# Nanobody recognition of a plasmid stabilization system protein

The target was a plasmid stabilization system protein from Gammaproteobacteria. Its binding site comprised a largely helical surface, a loop between helices and a short strand near the N terminus.

Target sequence: MPKVKVSKEAATELEEAAAWYEKEQVGLGSRLIDAFEHAIQLLREPNPPLTPVQGEAARLGGKKLILHRFPFSLITVQFDQTITVVAFAHHSRKPGYWKERINL

Starting nanobody (VHH) sequence: EVQLVESGGGVVQPGGSLRLSCAASGFTISKYIMYWYRQAAGIERELIASIVSDGTTKYVDSVKGRFTISRDNSENTMYLQMNSLRAEDTGLYYCARWLINIEEYLTTKYYWGQGTLVTVSS

The predicted pose of the binder on its target:
Amino acid sequence: MPKVKVSKEAATELEEAAAWYEKEQVGLGSRLIDAFEHAIQLLREPNPPLTPVQGEAARLGGKKLILHRFPFSLITVQFDQTITVVAFAHHSRKPGYWKERINL
Amino acid sequence: EVQLVESGGGVVQPGGSLRLSCAASGFTISKYIMYWYRQAAGIERELIASIVSDGTTKYVDSVKGRFTISRDNSENTMYLQMNSLRAEDTGLYYCARWLINIEEYLTTKYYWGQGTLVTVSS
Repeated sequence: MPKVKVSKEAATELEEAAAWYEKEQVGLGSRLIDAFEHAIQLLREPNPPLTPVQGEAARLGGKKLILHRFPFSLITVQFDQTITVVAFAHHSRKPGYWKERINL
Repeated sequence: EVQLVESGGGVVQPGGSLRLSCAASGFTISKYIMYWYRQAAGIERELIASIVSDGTTKYVDSVKGRFTISRDNSENTMYLQMNSLRAEDTGLYYCARWLINIEEYLTTKYYWGQGTLVTVSS
């Protein structure tokens, strides 16, 4: 089963988003975290619901998992048996702002 | 190592007050979202209040107006002031923070204390 890692940048983006939602409503940040954890479990399954990202980053293996109920995507790359979440991207951010994270 | 230690629970009559403490070590409490949860016997742990890093506080409706979160950054301690206590407030009270493991993410998990028991009875 693939190992899943979360980059420092993606973790920071998740924490910032959770804080923002928590200020909107008590527990909403926790619900975002639960959605993220569910997405991580999906990445561990044999056929995760990933689609290629747009543009040149797709050629480098960049993929995304779109979060249910929240306007975020997990941006992933896979090397060997490890899937790394390189961004927790709000859909309103500039497409591909994370692309330099893929060229590790 | 991250640790959370709750204290201040006890037996109190309806209408009474208690102040719970959550002493944190291994991290700076003001940099994280911190939560208070409670668990009555036979019921799932329920979120009751949160404090965000900028000090904004939020409460569920059942405790709003009766409970107040505060923190003392110099003591690295969060508090829950509980007023106008009711029998349905009886339970084990936990403070919580979550962790993302940057090196090898396997789960997002909440750090929990052992809890402090609050009993509201006449």

Every structure and binding outcome described here came from computation, and none was measured. Each candidate carried one replacement in the nanobody and was compared with the parent sequence, meaning the best design up to that point. Residues are numbered sequentially along each chain, without an antibody numbering scheme.

## CDR1 and CDR2 around target E22

The predicted affinity conferred by S50→K trailed far behind that of the parent sequence. In CDR2, S50 had rested against target E22 and formed a hydrogen bond with it, whereas the lysine candidate had no reliable bound pose. Although lysine could complement the glutamate's charge, it was probably too long for the space.

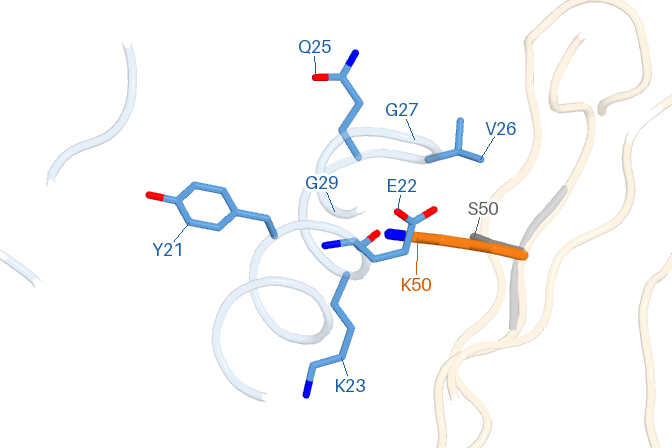
S50→K is overlaid on the parent pose near target E22, K23 and V26, with the old side chain gray, the new one orange and target residues blue. Throughout, dashed lines are the polar contacts of just the one model drawn; only those that persist from model to model count as bonds in the text.

S50→D made predicted binding much weaker. Again the complex could not be modelled with confidence. Aspartate is fairly short, but it would put a negative charge beside target E22. With both charges disfavored, the position appeared to suit a small, neutral hydrogen-bond donor.

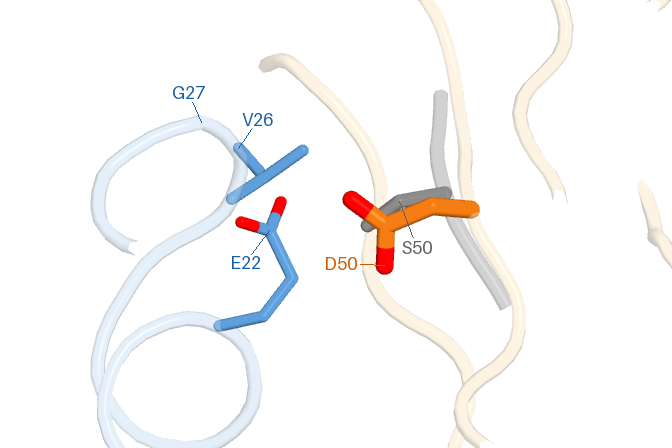
S50→D is shown with target E22, V26 and G27.

Checked in silico, I33→F looked like a large downgrade. Binder I33, in CDR1, had lain against target A18, A19 and E22, and no dependable pose emerged with phenylalanine. Alanines let a partner approach a helix closely, which may have left too little room for an aromatic ring.

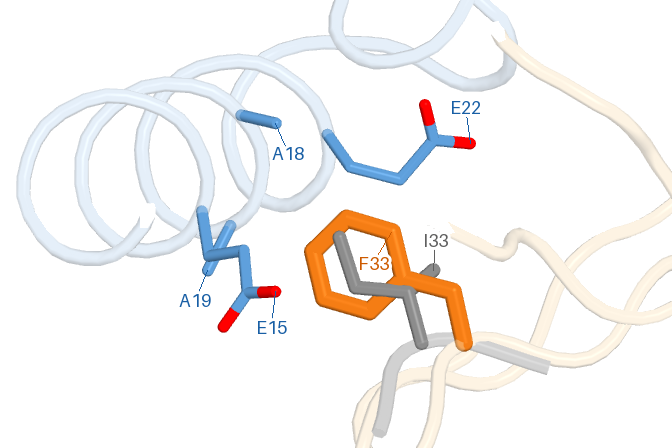
I33→F is shown with target E15, A18, A19 and E22.

## CDR3 between helix and strand

The T108→I candidate's predicted affinity rose above that of the parent sequence. T108 had touched target E37 and made a backbone hydrogen bond to it. Isoleucine gave up the bond but kept the contact and added target I33. Nearby, binder L106 settled against target V6, F36 and I40.

The added hydrophobic packing apparently outweighed losses elsewhere: binder Y35 against target S30, binder I100 against target V6, and the backbone hydrogen bond from binder Y105 to target R44. I108 was carried forward.

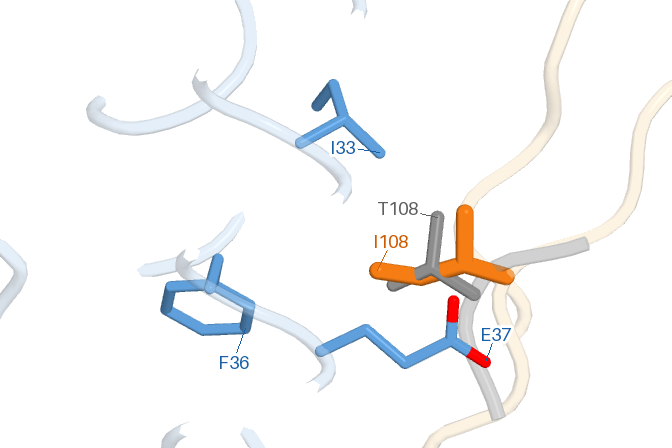
T108→I is shown with target I33, F36 and E37.

The computed affinity conferred by L106→V exceeded that of the new parent sequence. Valine kept leucine's contacts with target V6 and I40, while target F36 passed to binder I108. V106 also met target V4, formed a hydrogen bond between their backbones, and made another from its backbone to target R44. The shorter, β-branched side chain favors extended conformations and may have let CDR3 lie closer to the target strand. V106 joined the parent sequence.

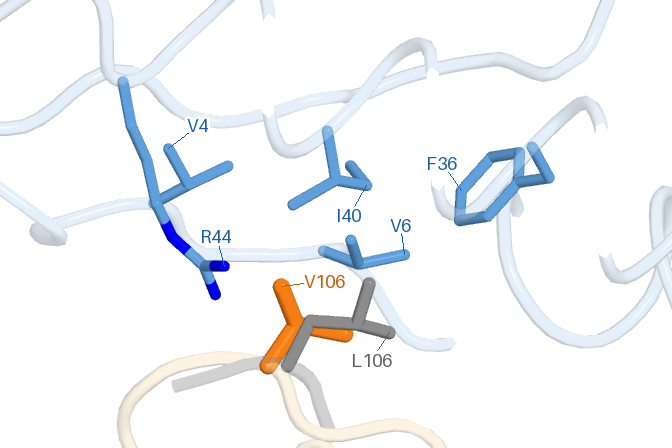
L106→V is shown with target V4, V6, F36, I40 and R44.

I108→L made modelled binding weaker. Leucine still touched target E37 but exchanged target F36 for I33. Binder Y35 also lost a hydrogen bond to target E22, and binder W98 lost contact with target A18. Because the two side chains are isomers, the preference for isoleucine probably reflected shape more than hydrophobicity.

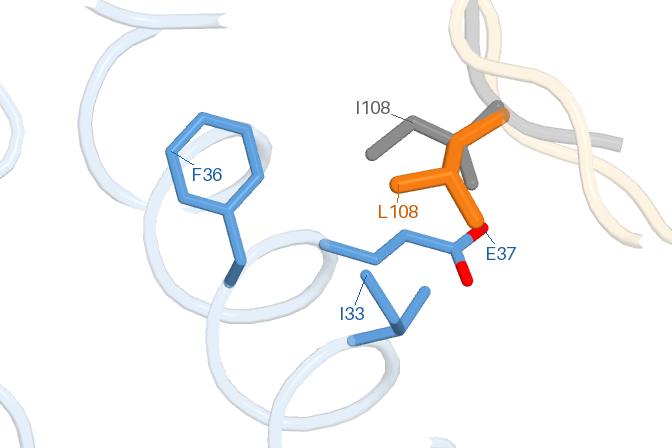
I108→L is shown with target I33, F36 and E37.

## CDR3 beside target S30

On computational evaluation, Y110→S looked like a severe downgrade. Tyrosine had formed a hydrogen bond with target S30, while serine made no lasting contact with the target. Binder W98 parted from target A18, and binder I102 from target V6 and A11. A hydroxyl on so short a side chain presumably could not span the gap.

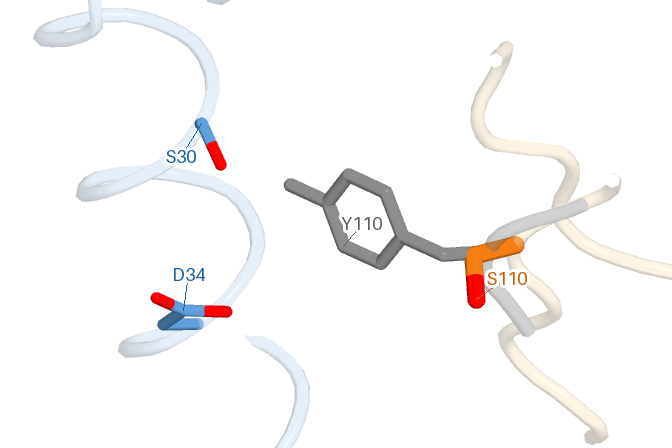
Y110→S is shown with target S30 and D34.

The Y110→G candidate's predicted affinity sank far below that of the parent sequence. The bond to target S30 again disappeared, as did the packing of binder W98 against target E15 and A18 and of binder Y105 against target K5. A salt bridge gained between binder E104 and target K3 did not compensate. Together, serine and glycine suggested that CDR3 needed a substantial side chain here for support.

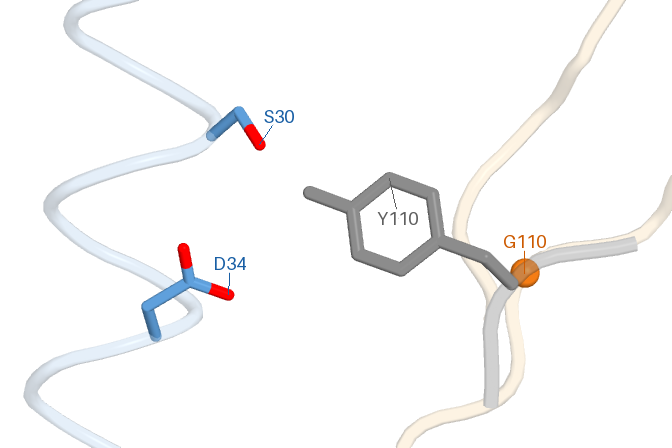
Y110→G is shown with target S30 and D34.

## Polar and nonpolar contacts across CDR2 and CDR3

The expected affinity conferred by K58→V roughly equalled that of the parent sequence. The CDR2 lysine had contacted target K23 and V26 and donated a hydrogen bond to the K23 backbone. Valine instead lay against target Q25 and V26, and binder V60 also reached V26. New packing on the target loop seemed to offset the lost bond, and K58 was retained.

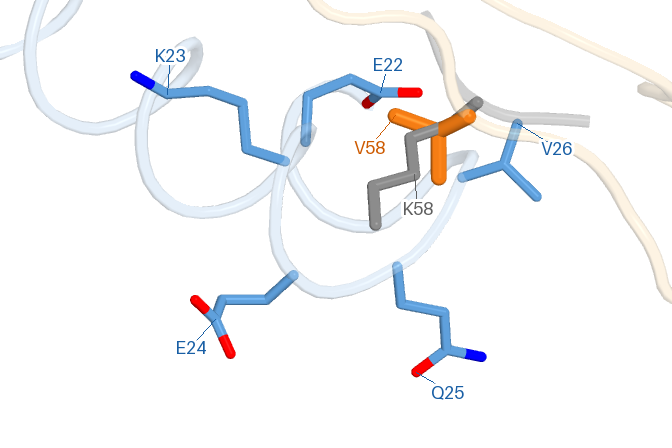
K58→V is shown with target K23, Q25 and V26.

I108→H made computed binding far weaker. Where isoleucine had fitted against target F36 and E37, histidine only grazed E37. Binder I100 gained target A11, but binder I102 lost it, and binder Y35 and W98 lost their respective interactions with target E22 and A18. A flat, polar ring was probably a poor match for the nonpolar surface around target F36.

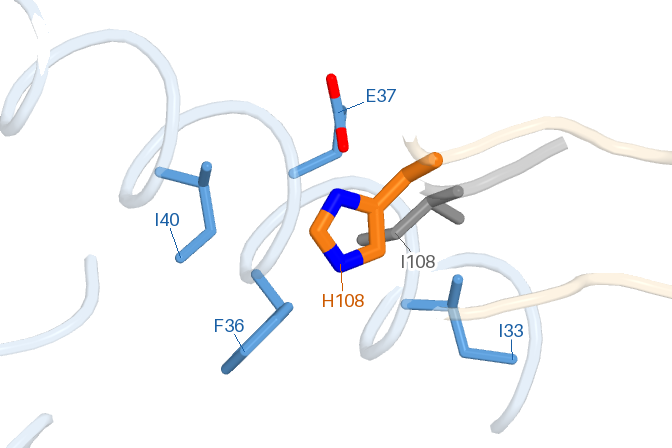
I108→H is shown with target I33, F36, E37 and I40.

Examined in silico, D54→L appeared to be a major step down. The CDR2 aspartate had formed a salt bridge with target K23, and leucine found no stable partner. No other contact changed, so the lost charge pair was the likeliest cause.

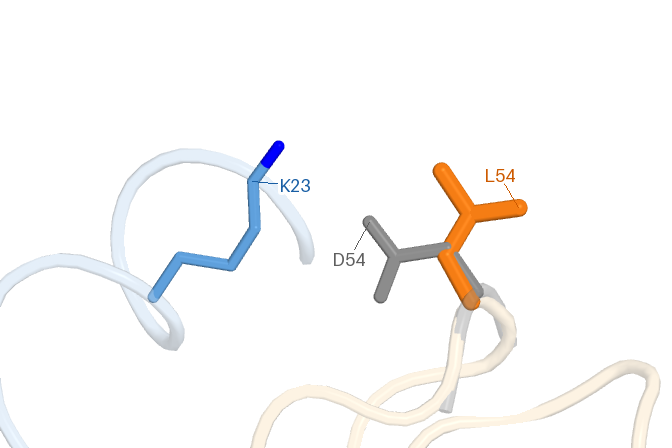
D54→L is shown with target K23.

The V52→W candidate's modelled affinity fell far below that of the parent sequence. Valine had nestled among target A19, E22 and K23, whereas the tryptophan candidate could not be placed reliably. As at binder position 33, a large ring probably overfilled a closely fitted part of the helical face.

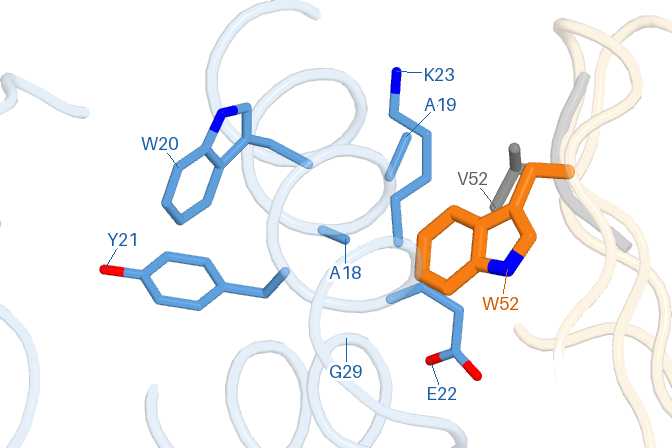
V52→W is overlaid on the parent pose near target A19, E22 and K23.

## CDR3 along the strand and first helix

The predicted affinity conferred by E104→W trailed that of the parent sequence. Glutamate had only brushed target K5, and tryptophan did no more than brush target K3. The clearer changes were next door, where contact with target K5 passed from binder Y105 to V106, and V106 lost its backbone hydrogen bond with target V4. The bulky ring may have disturbed the loop's alignment with the strand.

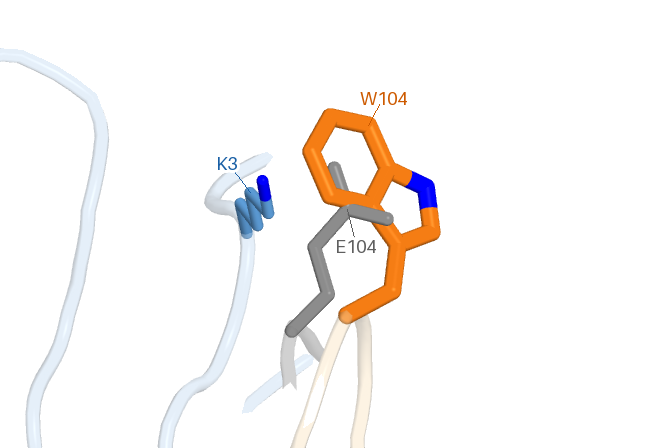
E104→W is shown with target K3.

I100→T made expected binding much weaker. Isoleucine had packed against target L14, which threonine scarcely reached. Binder W98 lost target A18, and target K5 again passed from binder Y105 to V106. Threonine preserves β-branching but is shorter and more polar, so the position seemed to require nonpolar reach.

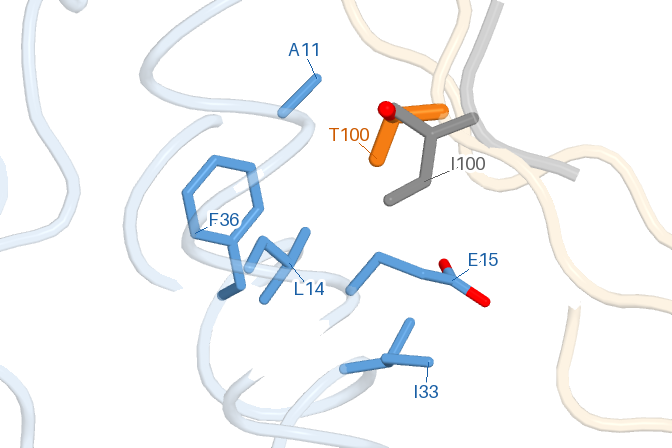
I100→T is shown with target A11, L14 and E15.

## The middle of the site and its margins

Assessed computationally, Y110→M looked like an upgrade. Methionine surrendered tyrosine's hydrogen bond to target S30 and made only slight contact there. Binder W98, however, left target E15 and A18 to pack against target S30 and D34, forming its own hydrogen bond to S30. Binder Y105 lost contact with target K3.

Tyrosine's hydrogen bond was therefore dispensable in the model. A long, flexible side chain may have supported the loop while letting W98 resettle, whereas serine and glycine had cost W98 contacts without bringing it new ones. M110 was carried forward.

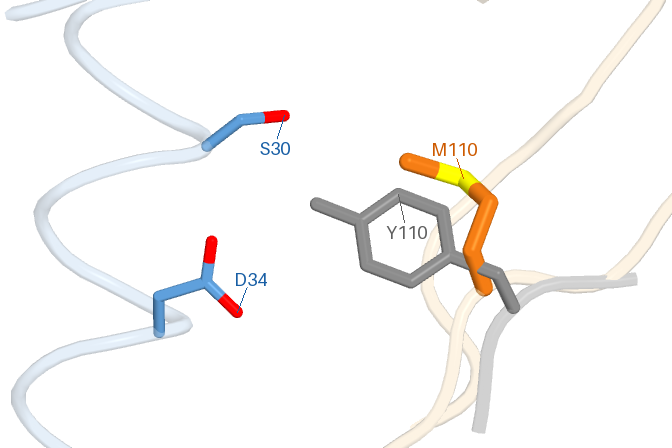
Y110→M is shown with target S30 and D34.

The Y59→N candidate's predicted affinity stayed about level with that of the parent sequence. Both side chains at this CDR2 position made only glancing contact with target V26, consistent with a minor role in recognition. Y59 was kept.

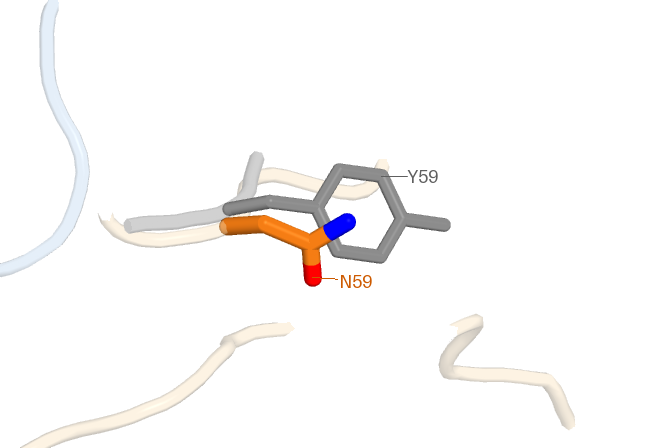
Y59→N is shown with no target residue close enough to be drawn.

The computed affinity conferred by Y105→R approximately matched that of the parent sequence. Tyrosine had packed against target R44 and hydrogen-bonded to it, while arginine held no persistent contact. The contacts did not explain why this loss was tolerated. Y105 remained in the parent sequence.

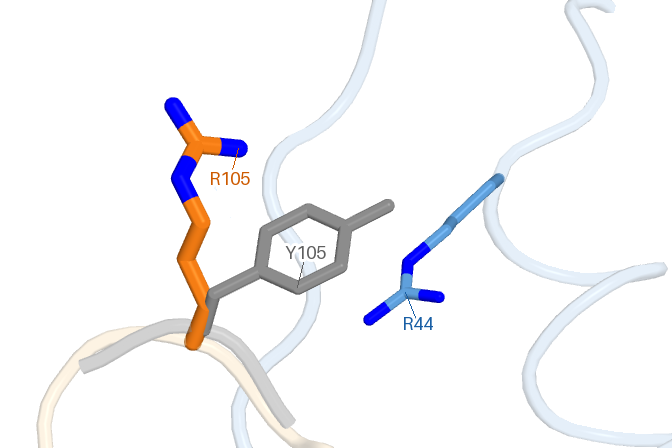
Y105→R is shown with target R44.

W98→A made predicted binding far weaker. The CDR3 tryptophan had covered target S30, I33 and D34 and supplied a hydrogen bond to S30. Alanine retained only target I33, and binder I102 lost target A11. A methyl group presumably could replace neither the indole's broad surface nor its hydrogen-bond donor.

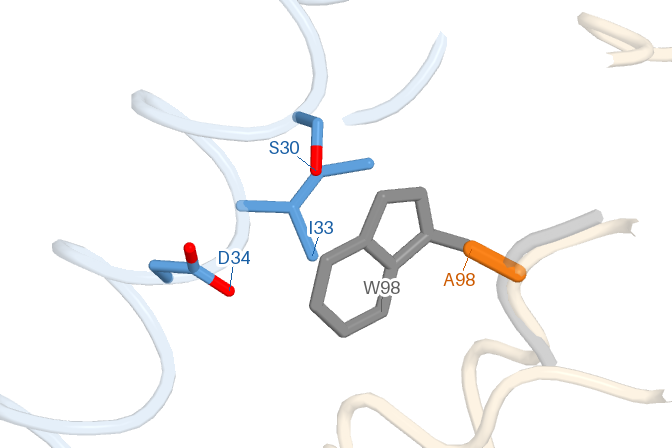
W98→A is shown with target S30, I33 and D34.

## The interface as a whole

The best design in the series combined T108→I, L106→V and Y110→M, and its predicted binding ranked far above that of the starting nanobody.

Final sequence: EVQLVESGGGVVQPGGSLRLSCAASGFTISKYIMYWYRQAAGIERELIASIVSDGTTKYVDSVKGRFTISRDNSENTMYLQMNSLRAEDTGLYYCARWLINIEEYVTIKMYWGQGTLVTVSS

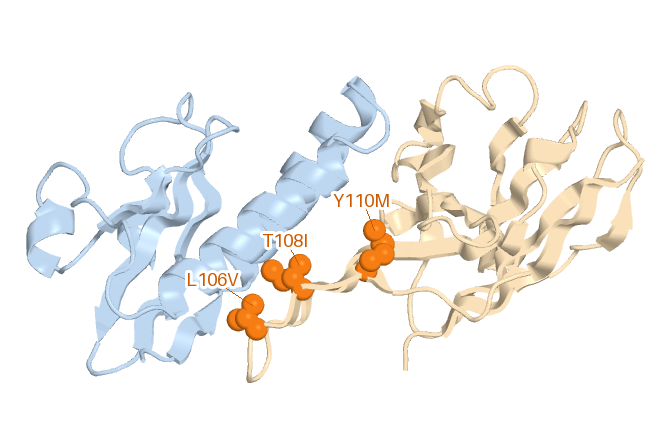
The final complex is shown with the target pale blue, the binder pale orange and the replaced side chains V106, I108 and M110 as orange spheres.

Around target A18 to K23, the predictions favored compact binder side chains: I33 and V52 for close packing, neutral S50 for a hydrogen bond to target E22, and acidic D54 opposite target K23. In CDR3 they favored branched aliphatic residues, with I100 against target L14, V106 beside the strand and I108 against target F36 and E37. They also favored the large ring of W98 over target S30, I33 and D34, accompanied by methionine at binder position 110.

Binder positions 58, 59 and 105 each tolerated the one replacement examined. The predictions argued against a charge at 50, large aromatic rings at 33, 52 or 104, removal of the acid at 54, polar residues at 100 or 108, and very small side chains at 98 or 110. At 108, even leucine was a poorer predicted fit than isoleucine.